# A minibinder for a cyanobacterial 4'-phosphopantetheinyl transferase domain

The target is a 4'-phosphopantetheinyl transferase domain-containing protein from Cyanobacteriota.

Target sequence: MTDKSWKFYNPTSDRTLTLVEVDSLPAIDEERYFTLAERNSFERGERRLQHLGGRLAAKQSILSYMPELSHQDVEIRRLPCGAPAVAFSPRGQITAADVGFGEWLLSISHTSRYAAAWAIGKHN

Starting binder sequence: MSLRERIRRTYREFLRSLPGFEADDDEFEAFLSAISGISSPNDPMRNFLGYLLRKLEEYRRRRRRQ

In silico complex, binder last:
């Protein structure tokens, strides 16, 4: 019966675009919402919450396509060029294949107040 | 539905969800054109998302003052 510790909203019904309020994040249960690899990658410093919020927004947008998955099934990584990329758990890989998505367009941006992500699955 | 049609539909719905939100449609059309012919759409998509986020912050500041 724990209320969600963080706030987000989807301004469109397809839920591909997610906005996260950065000031709602300090109490977030990081073990629940992020994989171990993600937690090990978080930088320290003034922008930590913005970067954490961006990944969370991205996970939320991707989960909108596959609502049976959890935040642990979706991992947001950084490619060497700096761009975000999605990796799935084995269960997530099966689900993504079943819905027909072979590639993802993913972008993340943030300000001091908001983190946002836009995730669009591309069919094979 | 094509990727461009999906993106356009999402953008139009975003605009309708925020009465009085101000964004330049030329910026959207330039973004949409930029992703059509390139192998790596991440930079145009990130740039446009950043633009929208800045406009959203302006929008919310105006509404709080009212």
């Amino acid at each position: 019966m724990t209320d969600k510790s963080w706030k987000f909203y989807n301004p469109t019904s397809d839920r591909t675009l997610t906005l996260v309020e950065v000031d709602s994040l300090p109490a977030i249960d990081e073990e629940r919402y992020f994989t171990l690899a993600e937690r090990n990658s978080f930088e320290r410093g003034e922008r930590r919450l913005q970067h954490l919020g961006g990944r969370l927004a991205a996970k939320q947008s991707i989960l909108s396509y596959m609502p049976e998955l959890s935040h642990q099934d979706v991992e947001i990584r950084r490619l060497p060029c700096g761009a975000p990329a999605v990796a799935f758990s084995p269960r997530g890989q099966i689900t993504a294949a079943d819905v027909g998505f072979g590639e993802w367009l993913l972008s993340i941006s943030h300000t001091s107040r908001y983190a946002a992500a836009w995730a669009i699955g591309k069919h094979n | 539905m094509s990727l461009r049609e999906r993106i356009r539909r999402t953008y139009r719905e975003f605009l309708r969800s925020l009465p009085g939100f101000e964004a330049d449609d030329d910026e959207f059309e330039a973004f949409l054109s930029a992703i059509s012919g390139i192998s790596s759409p991440n930079d145009p998509m990130r740039n446009f998302l950043g633009y929208l986020l800045r406009k959203l912050e302006e929008y919310r500041r105006r509404r709080r003052r009212q």

All structures and outcomes here are computed predictions, not laboratory measurements.

## Round 1: E13T, M45R and L49F

The starting binder is the first reference. Its E13 hydrogen-bonds to target S13, M45 rests on target L105, S107, W118 and I120, and L49 covers target S107 to S109, A116 and A117. With all three swapped, predicted affinity falls sharply.

The variant cannot be placed reliably, and the reference stands. Charge at 45 and a bulky ring at 49 may both fit this largely nonpolar strand surface poorly.

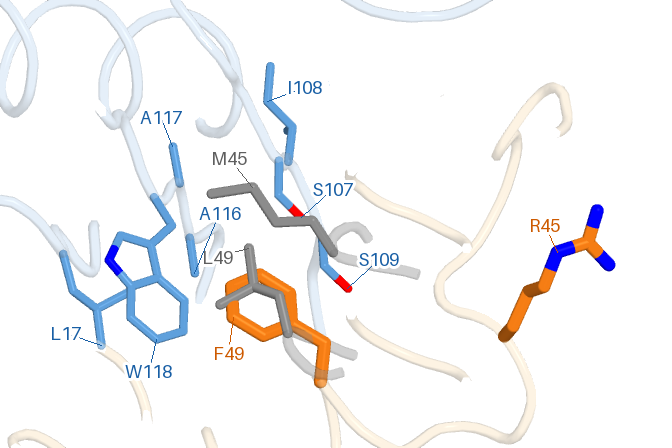
Binder swaps L49F and M45R near target S107, A116 and W118, with old side chains gray, new ones orange and target residues blue. In every panel, a dashed line is a polar contact in that particular model; a bond that most other predictions lack is treated as absent in the text.

## Round 2: N42Q

Binder N42, in helix 3, leans on target A83. Lengthening it to glutamine is predicted to boost binding, and the variant becomes the reference.

Q42 lies against target L105 and hydrogen-bonds to the backbone of L106, while its own backbone bonds to target S107. The extra methylene probably brings the amide within reach of the strand, outweighing lost contacts at binder I7 and F31.

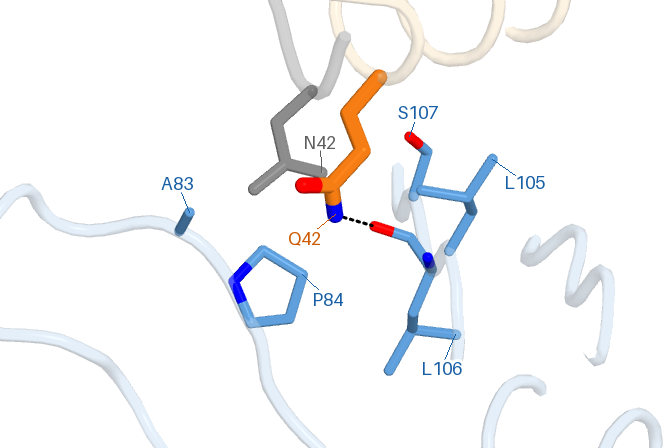
Binder swap N42Q beside target A83, L105, L106 and S107.

## Round 3: R9E and F14D

In helix 1, binder R9 forms a salt bridge with target D14, and binder F14 sits against target P11. Making both acidic greatly decreases predicted affinity, so neither swap is kept.

E9 finds no lasting partner, and the new aspartate only grazes target T16 and L17. Losing both a charge pair and a ring-on-proline contact plausibly loosens the helix.

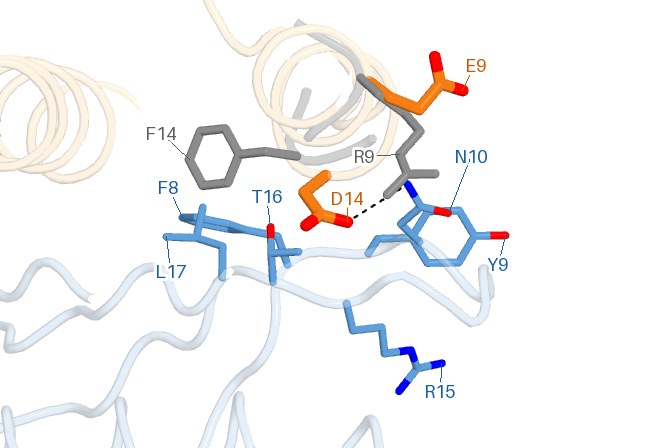
Binder swaps F14D and R9E near target Y9, T16 and L17, with the old binder laid onto the new pose.

## Round 4: R46W and L49K

Binder R46 skims target S107 to S109, while L49 nestles among those residues and target L17, A116, A117 and W118. The pair of swaps is predicted to diminish binding severely and is dropped.

No dependable pose emerges. Burying lysine's charge is a likely cost, though the tryptophan may also crowd the strand.

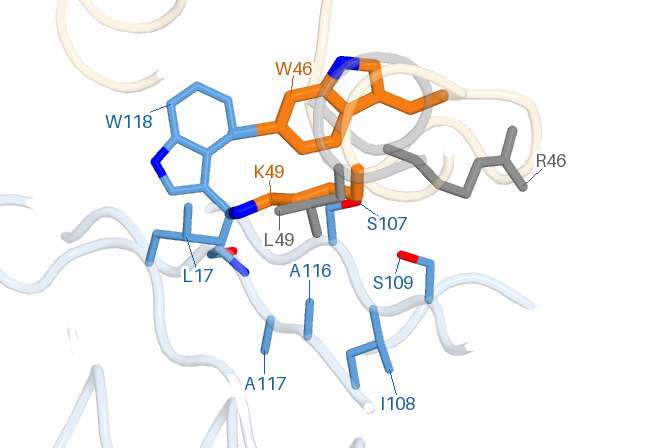
Binder swaps L49K and R46W by target S107 to S109 and A116 to W118.

## Round 5: Q42L and L56I

Binder Q42 touches target L105 and bonds to L106 and S107, and binder L56 contacts target Y114. Predicted affinity falls steeply with these swaps, leaving the reference in place.

L42 merely brushes target L106 and S107, and I56 meets target L19 instead of Y114. Leucine has no amide to offer the strand backbone, which may explain part of the loss.

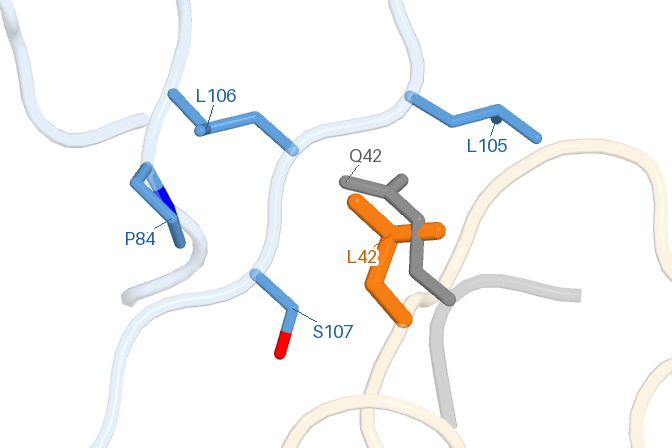
Binder swap Q42L next to target L105, L106 and S107.

## Round 6: T10H

Binder T10 rests against target T12. Histidine here is predicted to diminish binding greatly, and the reference stays.

H10 hydrogen-bonds to target D14 and touches I120, but binder E13 now lies near the like-charged D14. That repulsion might offset the new bond, although the contacts do not clearly explain so large a loss.

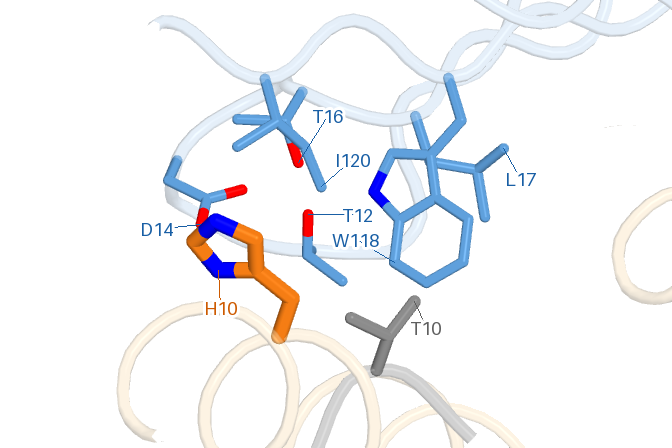
Binder swap T10H among target T12, D14, W118 and I120.

## Round 7: A34S and N47R

Neither binder A34, in helix 2, nor N47, in helix 3, keeps contact with the target. Predicted affinity rises when both are swapped, and this design becomes the reference.

The new residues also stay clear of the target. Elsewhere, binder S17 gains a hydrogen bond to target Y9, and binder E57 a salt bridge to target R113. The effect is presumably indirect, and neither swap can be credited alone.

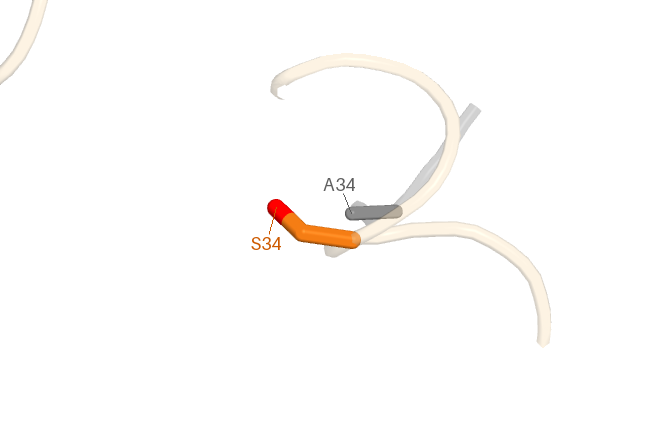
Binder swap A34S, with no target residue close enough to draw.

## Round 8: F48H, L49P and E57Q

Binder F48 lies on target W118, L49 sits on the strands beside it, and E57 bonds to target T111 and pairs with R113. Together the swaps sharply decrease predicted affinity and are discarded.

The binding arrangement becomes uncertain. Proline probably disrupts helix 3, while the other swaps remove a nonpolar ring and a complementary charge.

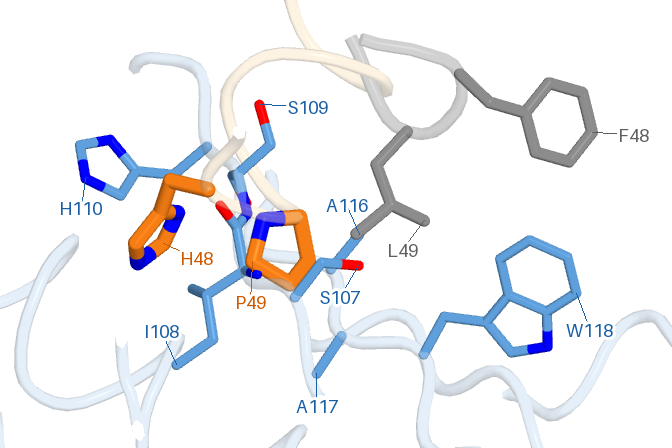
Binder swaps L49P and F48H near target S109, A116 and W118, with the variant laid onto the earlier design's pose.

## Round 9: L52G and R60H

Binder L52 lightly touches target L17. Binder R60 leans on and hydrogen-bonds to target Y114, despite the nearby positive charge of target R113. Predicted affinity falls far below that of the reference, which is retained.

G52 loses touch with the target, and H60 contacts R113 instead of Y114. The missing tyrosine bond and glycine's poor helix propensity could both contribute.

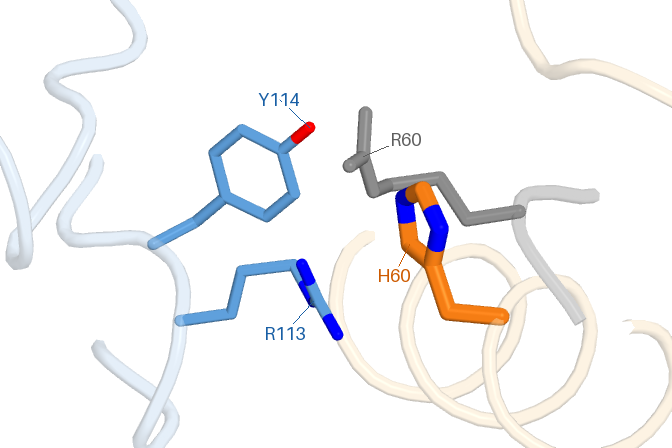
Binder swap R60H beside target R113 and Y114.

## Round 10: E13M and F14Q

Binder E13 touches target T12 and hydrogen-bonds to S13, while F14 contacts target P11. These swaps are predicted to diminish binding heavily and are not carried forward.

Q14 touches target P11 and T12 and bonds to the P11 backbone, but M13 has no stable partner, and binder S17 lets go of target Y9 and P11. The new bond apparently cannot make up for the lost hold on this loop.

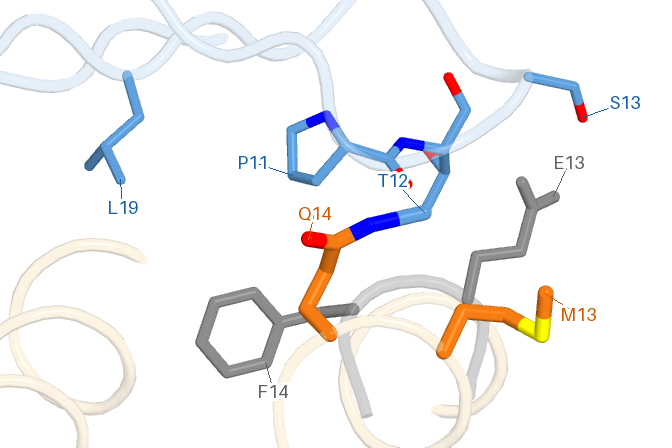
Binder swaps F14Q and E13M along target P11, T12 and S13.

## Round 11: T10H, P44A and L53I

In the current reference, binder T10 only grazes target T12, L17 and W118, P44 has no regular partner, and L53 covers target S109 to T111 and A116. Predicted affinity increases, and all three swaps enter the reference.

H10 settles against target T12 and W118 and bonds to D14. I53 extends its contacts to target Y114 and A115, though binder E57 loses its salt bridge. A44 stays off the target but may steady helix 3. Because T10H alone fared badly in round 6, its value seems to depend on the surrounding sequence.

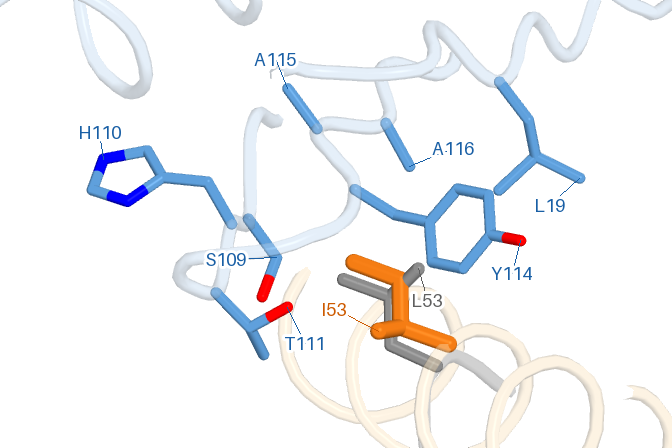
Binder swap L53I against target S109 to T111 and Y114 to A116.

## Round 12: S17Q, I53A and E57K

Binder S17 bonds to target Y9 and touches P11, I53 spans target S109 to T111 and Y114 to A116, and E57 bonds to target T111. With the three swaps, predicted affinity falls drastically, so the reference holds.

No trustworthy pose is found. Alanine may leave a gap at 53, and lysine would bring positive charge near target R113.

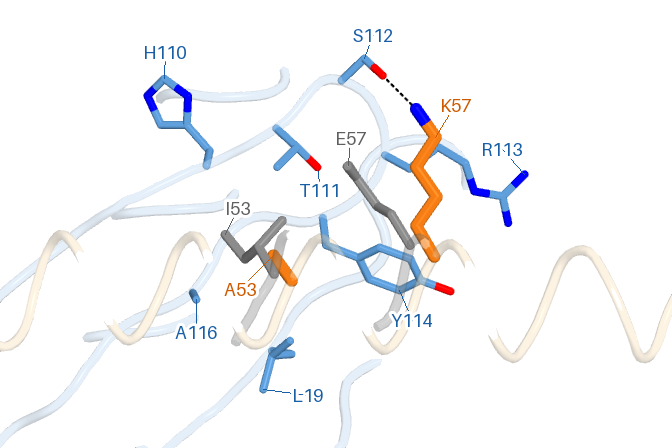
Binder swaps I53A and E57K near target T111, R113, Y114 and A116.

## Round 13: L18S and L49V

Binder L18, in a loop, just reaches target Y9, and L49 contacts target L17, S107, I108 and A116 to W118. The result is a large decrease in predicted affinity, and both swaps are set aside.

S18 still brushes Y9. V49 touches target S109, A116 and W118 but misses the rest of leucine's patch, and binder Q42 loses its bond to target S107. Helix 3 may be seated less well.

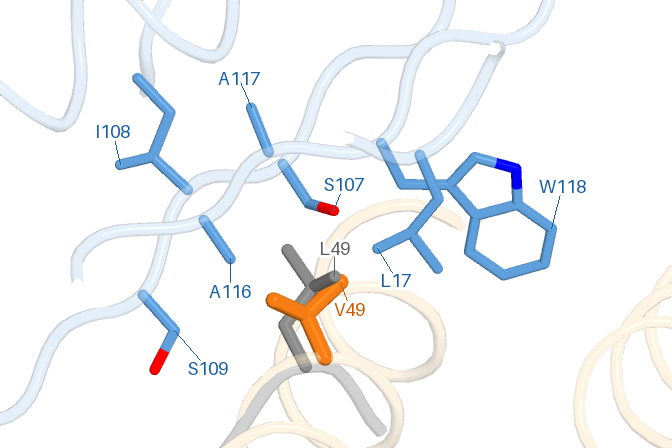
Binder swap L49V over target L17, S107 to S109 and A116 to W118.

## Round 14: L56M

Binder L56 lies against target L19 and Y114. Methionine leaves predicted affinity essentially unchanged, and the reference keeps its leucine.

M56 touches the same target residues, suggesting that this site accepts either nonpolar side chain of similar size.

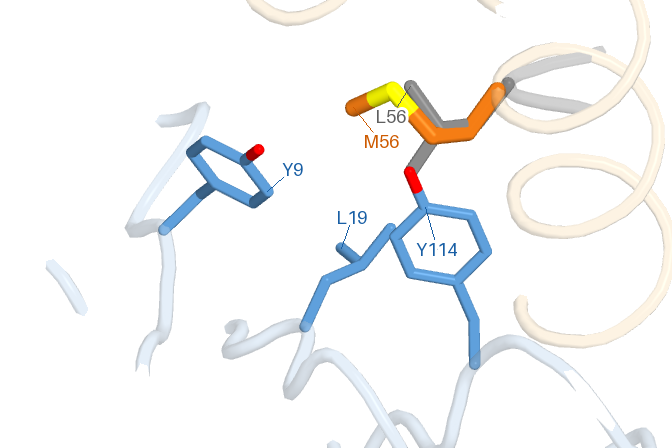
Binder swap L56M beside target L19 and Y114.

## Round 15: L3F and L49G

Binder L3 rests on target W118, while L49 occupies its patch between target L17, S107 and A116. The swaps are predicted to diminish binding and are not adopted.

F3 keeps the W118 contact, but G49 only skims target S109 and A116. The backbones of binder R46 and G50 now bond to S109, perhaps because glycine allows a closer approach. That may be why the loss is milder than in round 13, although the accompanying swaps differ.

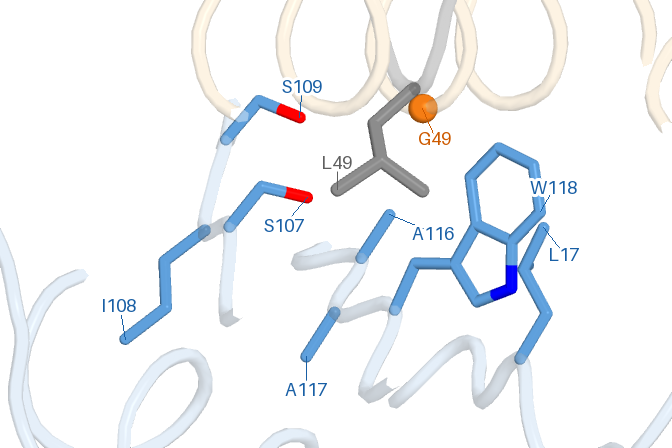
Binder swap L49G facing target S107 to S109 and A116 to W118.

## Round 16: I7L and E57S

Binder I7 contacts target W118, and E57 bonds to target T111 while lying against Y114. Predicted affinity falls markedly, and the reference is unchanged.

L7 still meets W118, whereas S57 makes only glancing contact with Y114. Serine is probably too short to reach T111, though a cost from I7L cannot be excluded.

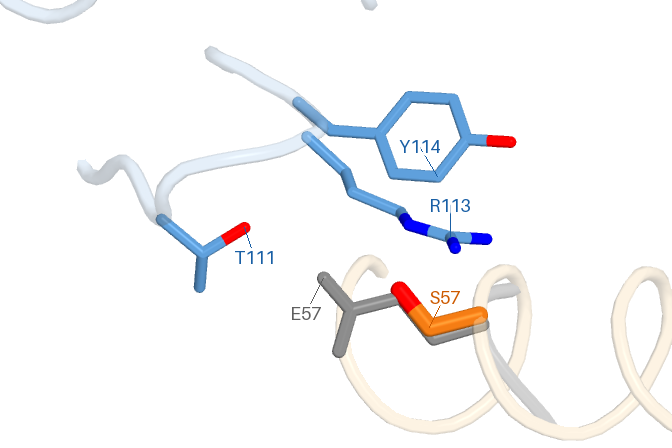
Binder swap E57S near target T111, R113 and Y114.

## Round 17: H10W and F48W

Binder H10 bonds to target D14 and touches T12 and W118, and F48 also leans on W118. Installing both tryptophans strongly decreases predicted affinity, so neither is kept.

W10 retains only target T12, and W48 just grazes target L17. Binder L3 and R6 also lose W118, suggesting that the larger rings disturb the cluster around it.

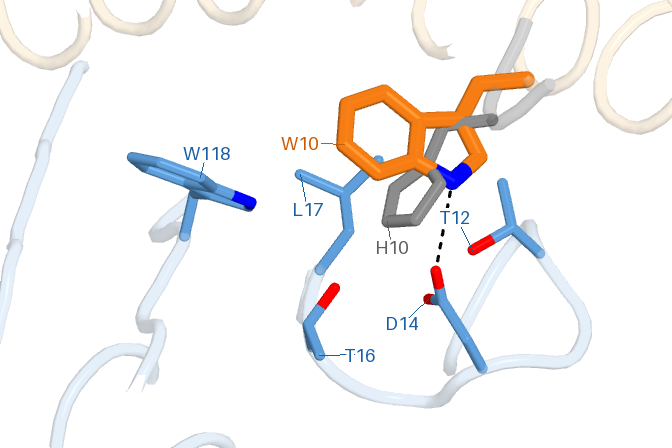
Binder swap H10W near target T12, D14 and W118.

## The resulting design

The best design is the reference from round 11, carrying T10H, A34S, N42Q, P44A, N47R and L53I. Its predicted affinity is far above that of the start, and its interface is modelled with confidence.

Final binder sequence: MSLRERIRRHYREFLRSLPGFEADDDEFEAFLSSISGISSPQDAMRRFLGYLIRKLEEYRRRRRRQ

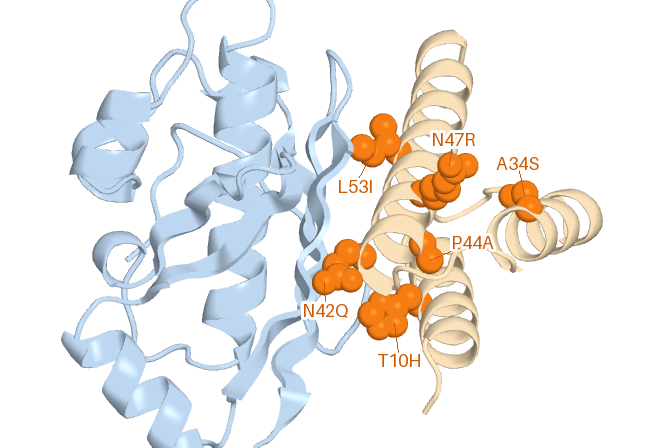
The final complex, with the target pale blue, the binder pale orange and side chains that differ from the start as orange spheres.

## What this target wants from a binder

The predictions favor a nonpolar face on helix 3, laid across the target's strands. Binder M45, L49 and I53 cover the surface from target L105 to I120, and position 56 accepts leucine or methionine against target L19 and Y114. Binder L3, R6, I7, H10 and F48 gather around target W118. Every variant replacing L49 fares worse, though each carries other swaps too.

Around this core, the models favor polar side chains with enough reach: glutamine at 42 by target L105 to S107, the only gain traced to a single swap, and glutamate at 57 for target T111. On helix 1, R9 pairs with target D14, E13 bonds to target S13, F14 rests on target P11, and S17 bonds to target Y9. Histidine at 10 appears useful only in some sequence contexts.

The predictions argue against charge at 45 or 49, proline or glycine along the contact face of helix 3, tryptophans at 10 and 48, acids at 9 and 14, and short or positive side chains at 57. These warnings come from combined swaps, so each is an inference.